The target is biphenyl 2,3-dioxygenase from Alphaproteobacteria, possibly a single domain of it.

Target sequence: MFARTLKIIFTYFIISFSFINYVISEDLTKQESIEKVVYFKGISGKSHYYEPSELTFYTGKLYRLILKNVSDSKHYFSSNSFSKSIFTRKIQINSNGKKLAEVKGIINEVEVWPNHQIEWWFIPIKTGRFEDLFCKVKDMKSGLKHSEMGMQGVIIIK

Starting nanobody, numbered sequentially rather than by an antibody scheme: EVQLVESGGGLVQPGGSLRLSCAASGFLVRFMRIAWFRQAPGKEREGVSGIRSVIKTTYYADSVKGRFTISSDNAKNTVYLQMNSLRPEDTAVYYCARAEPGVGNYLDEDNMDYWGKGTLVTVSS

Co-folded model of the target and the binder:
């Protein structure tokens, strides 16, 4: 009686332990995307900025980041620390609502010209607070960098 | 013309409080790094606290953490240093300084391009 009861208890522990250790591997590029939009705004000689200037992403999620320039100046979206902390699936460029081009590889920076937009598809892989989001373009009217006129931000990956 | 004007210094007893103000003109404080430095008699100037308002980032020297709070009022273009639980070793001339936006040490004196004249804080019985 005692030895049979001990075998049954031991069998239940083994089954429970095996179930706890079960892990499923997934292709993270095969999930639905989460859309985010950042507007590039401002007026030459006065101001330049990202809207929003604080961005939050979660590791393991596929993001479709739309960078849309509604200003009168070209702008960079550039953060070396952010670029090192994500897997870029693609940059996609559309024209008249249709795909024009895809760019794949390691992307450190994107430049977007007035009245245009691009899509950055990526999966964040490292948590952090990235404080190096700047636009390095020089404003021809003021002679200041766009970052000195407001074109700076922070990216948080959780 | 870029200017930084400190005010609010004075004589205070140990354990007391003071609020320093740094009024800026010729630029917008919200787009720059602003820091407070201090220099006690016979000592090197040291960083105290810094702020980068656009990204809501603040920095403190270890010696003042928990006692000092830096903040900004962007509408008044002014940066504040609230100093609580003051000690005799906090006695110094306090300077406000500006740097261009950037990464790295917010309390690095070598990154500052404009300085105020300073305001004296004396902590004594």
């Amino acid at each position: 009686m005692f030895a049979r009861t001990l075998k049954i208890i031991f069998t239940y522990f083994i089954i429970s332990f095996s179930f706890i250790n079960y892990v499923i591997s997934e292709d993270l590029t095969k999930q639905e995307s989460i859309e985010k939009v950042v507007y590039f705004k401002g007026i030459s000689g006065k101001s330049h900025y990202y809207e929003p200037s604080e961005l939050t992403f979660y590791t393991g999620k596929l993001y479709r980041l739309i960078l849309k320039n509604v200003s009168d100046s070209k702008h960079y979206f550039s953060s070396n620390s952010f670029s090192k902390s994500i897997f870029t699936r693609k940059i996609q460029i559309n024209s008249n609502g249709k795909k024009l081009a895809e760019v794949k590889g390691i992307i450190n920076e994107v430049e977007v010209w007035p009245n245009h937009q691009i899509e950055w598809w990526f999966i964040p892989i490292k948590t952090g607070r990235f404080e190096d989001l700047f636009c390095k373009v020089k404003d021809m009217k003021s002679g200041l960098k766009h970052s000195e006129m407001g074109m700076q931000g922070v990216i948080i990956i959780k | 013309e870029v200017q930084l004007v400190e005010s609010g210094g004075g004589l205070v007893q140990p354990g007391g409080s003071l609020r320093l103000s740094c009024a800026a003109s010729g630029f917008l404080v919200r787009f720059m790094r602003i820091a407070w430095f201090r220099q006690a008699p016979g000592k090197e100037r040291e960083g105290v606290s810094g702020i980068r308002s656009v990204i809501k980032t603040t920095y403190y020297a270890d010696s003042v953490k928990g006692r000092f709070t830096i903040s900004s009022d962007n509408a008044k273009n002014t940066v504040y240093l609230q100093m609580n639980s003051l000690r005799p070793e906090d006695t110094a001339v306090y300077y406000c300084a500006r740097a261009e936006p950037g990464v790295g040490n917010y309390l690095d004196e070598d990154n500052m391009d404009y300085w105020g004249k300073g305001t004296l804080v004396t902590v004594s019985s």

All structures and binding effects described here are inferred by computation, and none is measured.

The first mutant carries the binder replacements F31I and Y59R. In the starting design, which serves as the template, F31 in CDR1 rests against target M149 and G150 and hydrogen-bonds through its backbone to Q152, while Y59 in CDR2 hydrogen-bonds to target E131. The predicted effect is negative. The mutant cannot be placed reliably on the target, so the roles of the two replacements are unresolved.

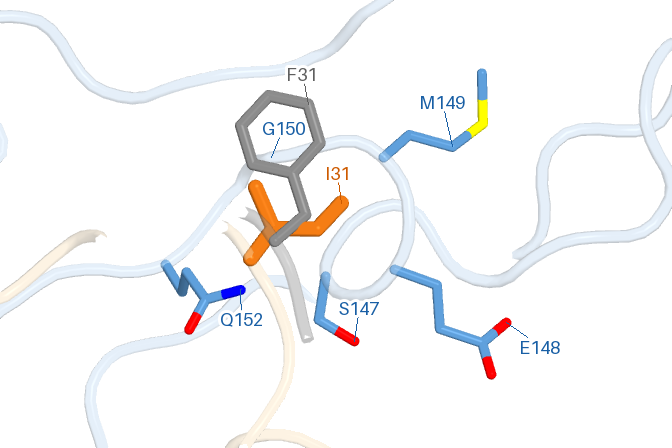
F31I near target M149, G150 and Q152, with the old side chain gray, the new one orange and target residues blue. Dashes in these pictures mark polar contacts in a single prediction; the text counts only contacts that most of the models share.

F31Y is paired with R52F. Binder R52, in CDR2, lies against target F134 and hydrogen-bonds to Q152 and the backbone of E131. This mutant is expected to be a weaker binder, and its pose is uncertain. Phenylalanine cannot supply arginine's side-chain hydrogen bonds, a plausible cost, although F31Y may also contribute.

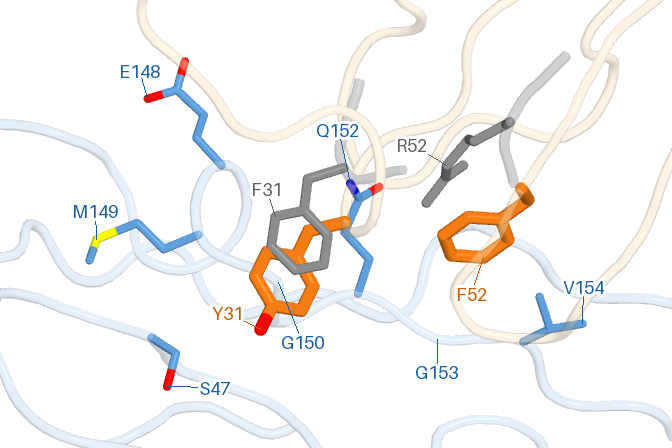
F31Y and R52F with target M149, G150, Q152 and G153.

The same F31Y replacement is combined with I55S. Binder I55, in CDR2, contacts target E131 and G153, and its backbone hydrogen-bonds to R129. The combination is predicted to be deleterious. No dependable binding geometry emerges. Serine offers much less nonpolar surface than isoleucine, but its effect cannot be separated from that of F31Y.

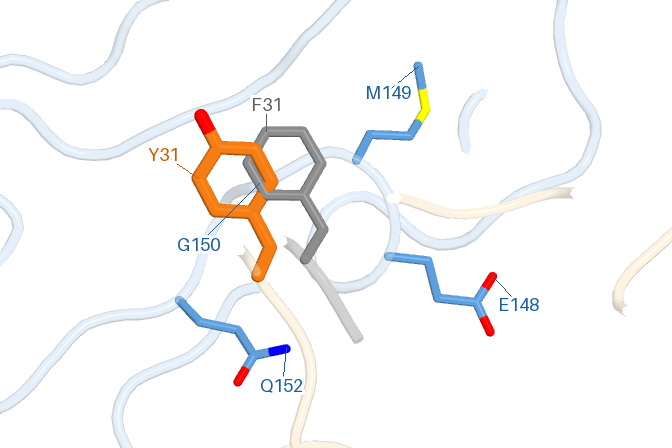
F31Y beside target E148, M149, G150 and Q152.

M32L and T57L alter CDR1 and CDR2, respectively. Binder M32 leans on target E148, and T57 sits against E131 while hydrogen-bonding to both it and R129. The result is a poorer predicted binder with no well-defined pose. Leucine lacks threonine's hydroxyl, which may matter beside these charged residues, though M32L could share the responsibility.

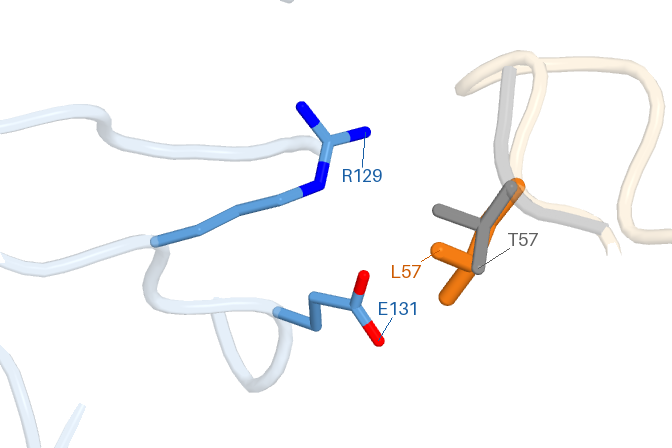
T57L, laid onto the template's pose, with target R129 and E131.

V54Q and I55Y change adjacent CDR2 residues, where V54 touches target Q152 and I55 meets R129, E131 and G153. Together they are predicted to be harmful. The modelled complex is too uncertain to assign contacts. Both side chains grow, so crowding is one possible cause.

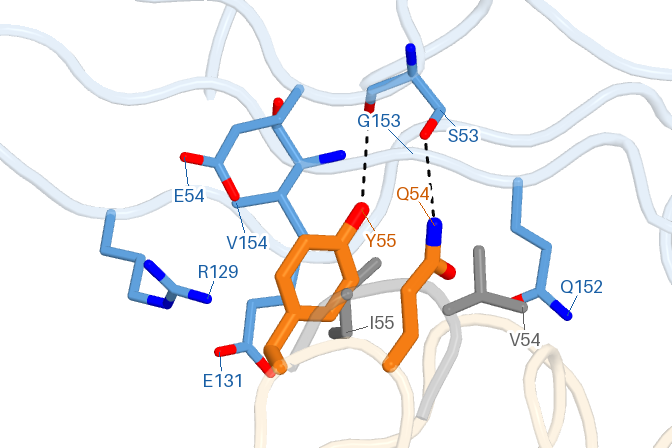
V54Q and I55Y with target R129, E131, Q152 and G153.

I55W places a bulky ring at the position facing target E131 and G153, and P101E replaces a CDR3 proline that nestles against S147, E148 and Q152. A weaker binder is expected. The pose is again unresolved. Tryptophan may be too large, or the new glutamate may be repelled by target E148, which already has binder E100 nearby.

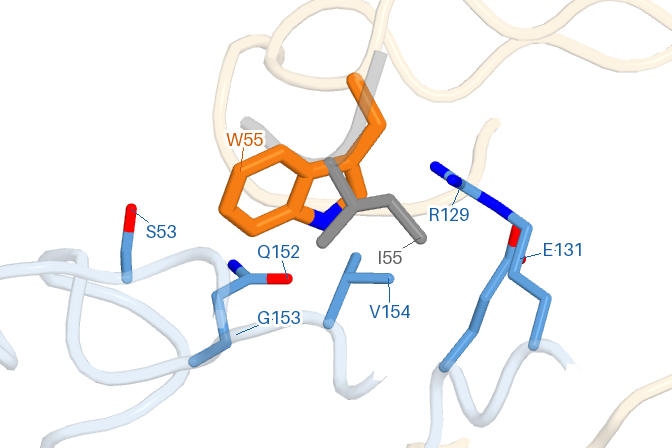
I55W with target R129, E131, G153 and V154.

T57I alone removes the hydroxyl from the residue that hydrogen-bonds to target R129 and E131. Its predicted effect is negative, and no reliable pose is found. Isoleucine keeps threonine's branching but is larger and nonpolar. As with T57L, this suggests that the charged patch is poorly suited to a purely hydrocarbon side chain.

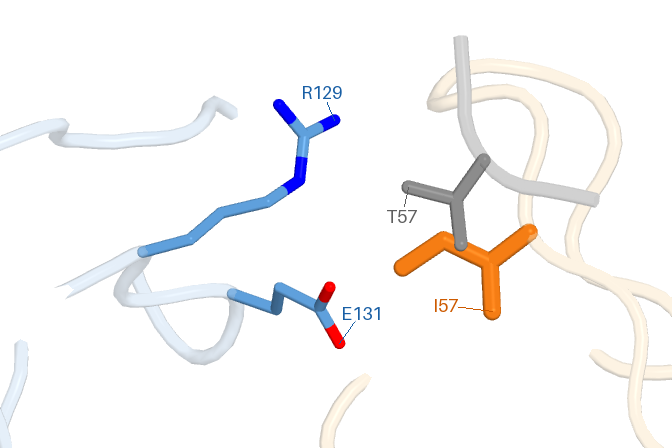
T57I beside target R129 and E131.

M32N substitutes a short amide for the methionine lying against target E148. This mutant is a poorer predicted binder than the template. Its placement is uncertain, but asparagine may be too short to preserve methionine's contact, and polarity alone does not appear to suffice.

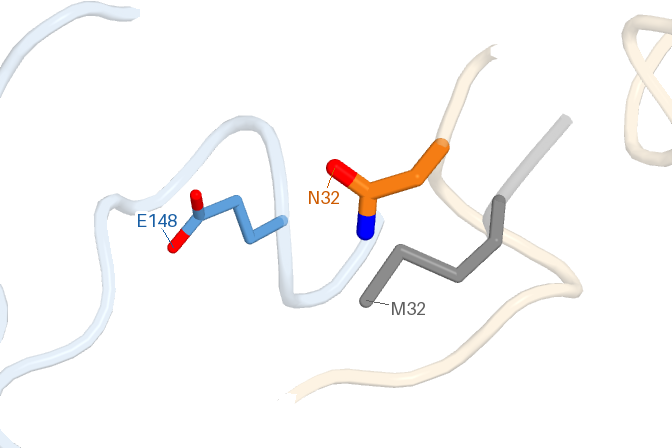
M32N beside target E148.

V103I adds a methyl group to the CDR3 residue that contacts target D132. The replacement is predicted to be neutral. I103 keeps that contact and gains no new partner, while the hydrogen bond from binder Y59 to target E131 disappears. The extra bulk seems to be tolerated without benefit, and the starting design remains the template.

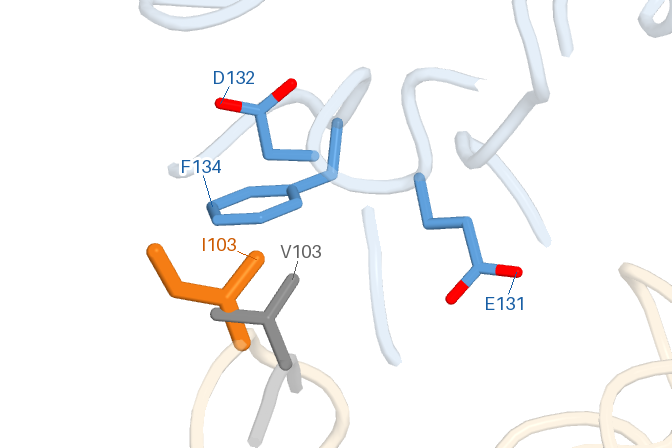
V103I with target E131, D132 and F134.

M32Y puts a phenol ring in place of the methionine at target E148. The mutant is expected to be a much stronger binder, and it becomes the template. Y32 both lies against E148 and hydrogen-bonds to it. The gain probably comes from combining reach, a broad surface and a hydroxyl, a combination that methionine, leucine and asparagine all lack. It occurs even though binder Y59 loses its hydrogen bond to target E131.

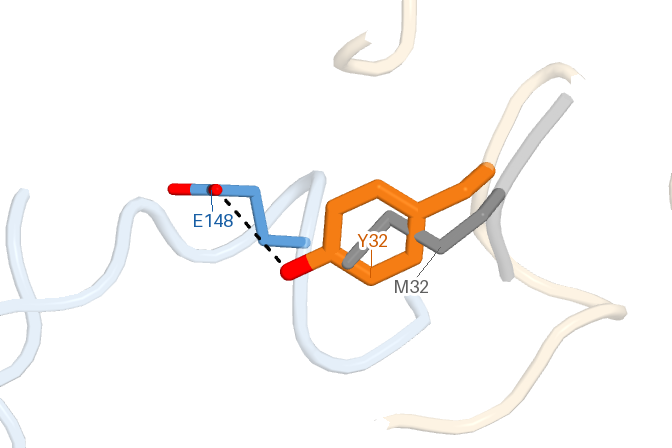
M32Y beside target E148.

On this template, Y32S shortens the side chain bonded to target E148, and G102W enlarges a CDR3 glycine that only grazes F134. The pair is predicted to be strongly deleterious. The mutant has no trustworthy pose. Serine retains a hydroxyl but probably cannot reach as tyrosine does, and tryptophan may crowd the interface or distort the loop.

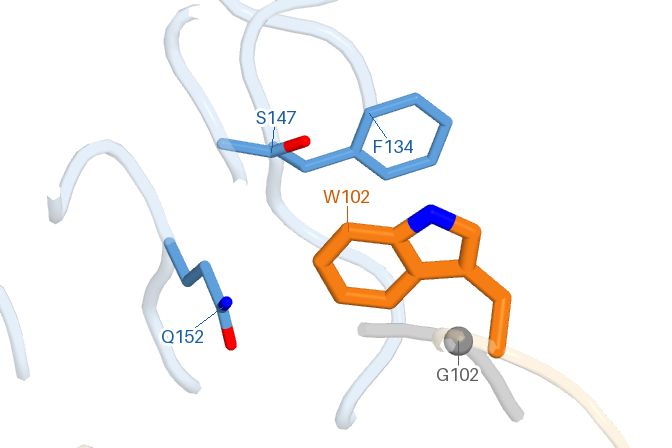
G102W with target F134, S147 and Q152.

F31V is combined with R52Q. In the template, F31 contacts target E148, M149 and G150 and keeps its backbone bond to Q152, while R52 spans E131, F134 and Q152. The predicted effect is strongly negative, and the contacts cannot be determined. Glutamine can hydrogen-bond but lacks arginine's length and charge. That loss may matter, although neither R52Q nor R52F is tested without a replacement at position 31.

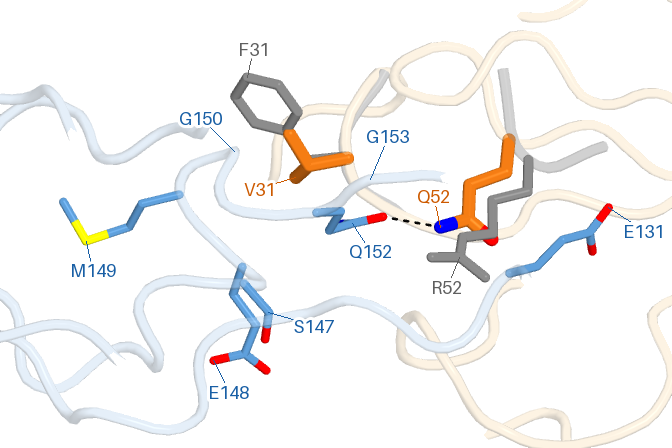
F31V and R52Q with target E131, E148, M149, G150 and Q152.

I55L exchanges isoleucine for its isomer. Binder I55 now fits against target V154 as well as E131 and G153, with its backbone still bonded to R129. This replacement alone yields a far poorer predicted binder, for which no pose is convincing. Because size and hydrophobicity hardly change, the site probably depends on isoleucine's particular shape, consistent with the serine, tyrosine and tryptophan mutants.

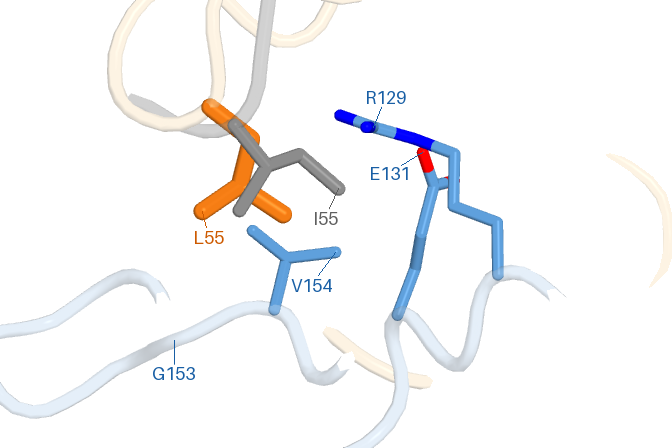
I55L with target R129, E131, G153 and V154.

T57S removes a methyl group from T57, which in this template touches target E131 and hydrogen-bonds to it. The replacement is predicted to be harmless, though it brings no gain and is not kept. S57 preserves the hydrogen bond while giving up the packing. Set beside T57I and T57L, this suggests that a small side chain with a hydroxyl is what counts.

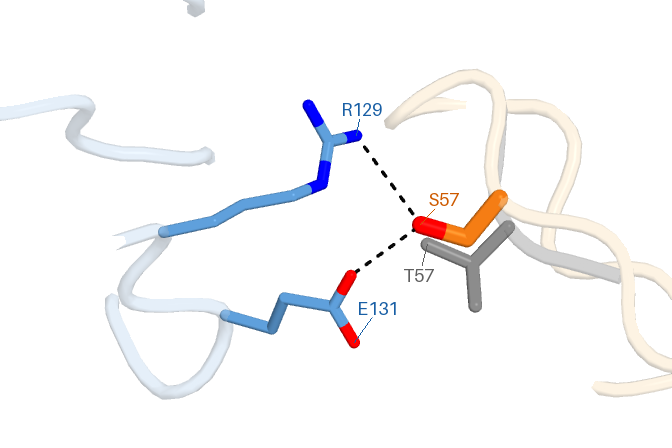
T57S beside target R129 and E131.

V54Q returns, this time with Y106F. Binder V54 contacts target Q152, and Y106 in CDR3 makes only marginal contact with E131. The predicted effect is neutral, and the template is unchanged. Q54 stays against Q152 and adds a hydrogen bond to the backbone of target G150, but F106 has no stable partner and binder P101 loses contact with Q152. These changes may offset one another. The apparent tolerance of glutamine also points to I55Y as the likelier problem in the earlier pairing.

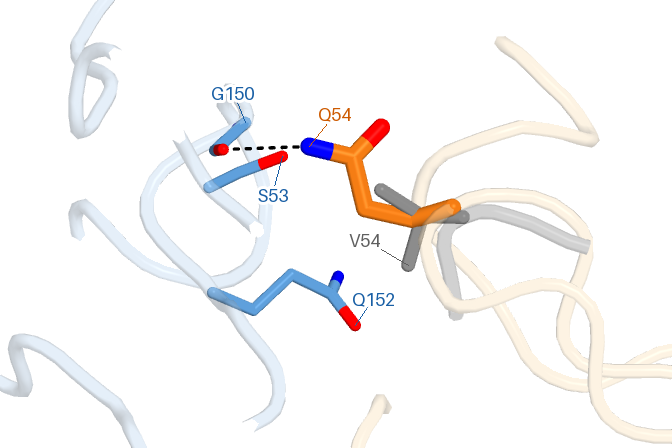
V54Q with target S53, G150 and Q152.

I55P and V103T replace the isoleucine whose backbone bonds to target R129 and the valine that, in this template, contacts E131, D132 and F134. This mutant is expected to be a much weaker binder. Its position on the target is unresolved. Proline changes the side-chain shape, constrains the loop and removes the backbone NH, while threonine adds polarity near F134, so either could be responsible.

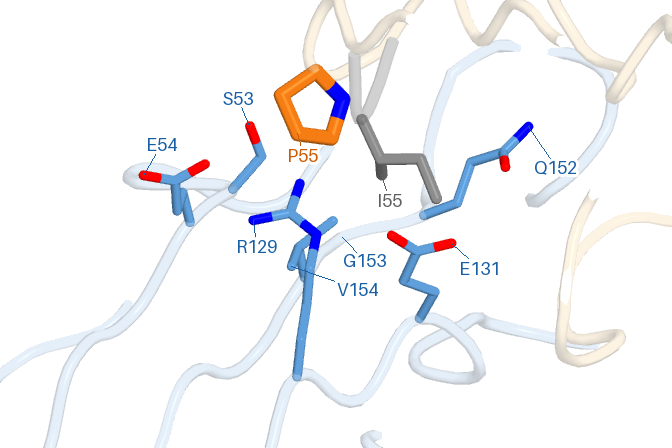
I55P with target R129, E131, G153 and V154.

F31N and V54L replace the phenylalanine lying along target E148, M149 and G150 and the valine touching Q152. The pair is predicted to be highly beneficial, and the mutant becomes the template. N31 gains a hydrogen bond to the backbone of E148, keeps contact with E148 and M149, and retains its own backbone bond to Q152. L54 contacts Q152 and now also G150, which residue 31 no longer touches. The amide may suit the exposed target backbone while the longer leucine covers the vacated surface, but neither replacement is tested alone.

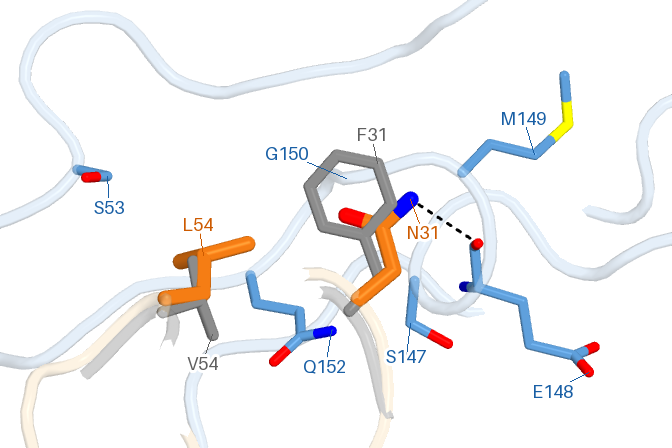
F31N and V54L with target E148, M149, G150 and Q152.

The best design overall carries F31N, M32Y and V54L. It is expected to be a much stronger binder than the starting nanobody, and its interface is modelled with confidence.

Final sequence: EVQLVESGGGLVQPGGSLRLSCAASGFLVRNYRIAWFRQAPGKEREGVSGIRSLIKTTYYADSVKGRFTISSDNAKNTVYLQMNSLRPEDTAVYYCARAEPGVGNYLDEDNMDYWGKGTLVTVSS

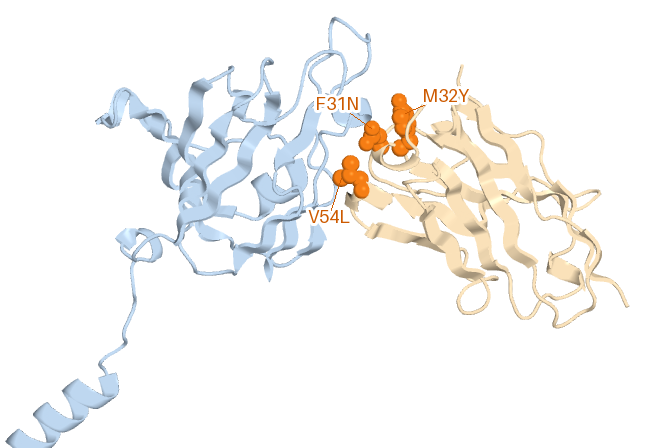
The whole final complex, with the target pale blue, the binder pale orange and the side chains that differ from the start as orange spheres.

The predictions favor a binder that pairs hydrogen bonds with close packing along two target stretches, R129 to F134 and S147 to V154. Binder position 32 has the clearest support, with tyrosine reaching target E148. Asparagine at 31 and leucine at 54 are favored as a pair, engaging the E148 backbone, M149, G150 and Q152. Position 55 appears to need isoleucine against target E131, G153 and V154, and position 57 a small hydroxyl-bearing residue, threonine or serine, for E131.

Binder R52, which links target E131, F134 and Q152, and P101, which contacts F134, S147, E148 and Q152, are best retained, although the evidence comes only from double mutants. Position 103 accepts valine or isoleucine near target D132. In the final model, binder E100 forms a salt bridge with target K145 despite lying near E148, and Y59 again hydrogen-bonds to E131, though that bond seems dispensable.

The predictions argue against short polar residues at 32, larger nonpolar residues at 57 and even a conservative replacement at 55. More tentatively, they also disfavor an acidic residue at 101 and a bulky one at 102.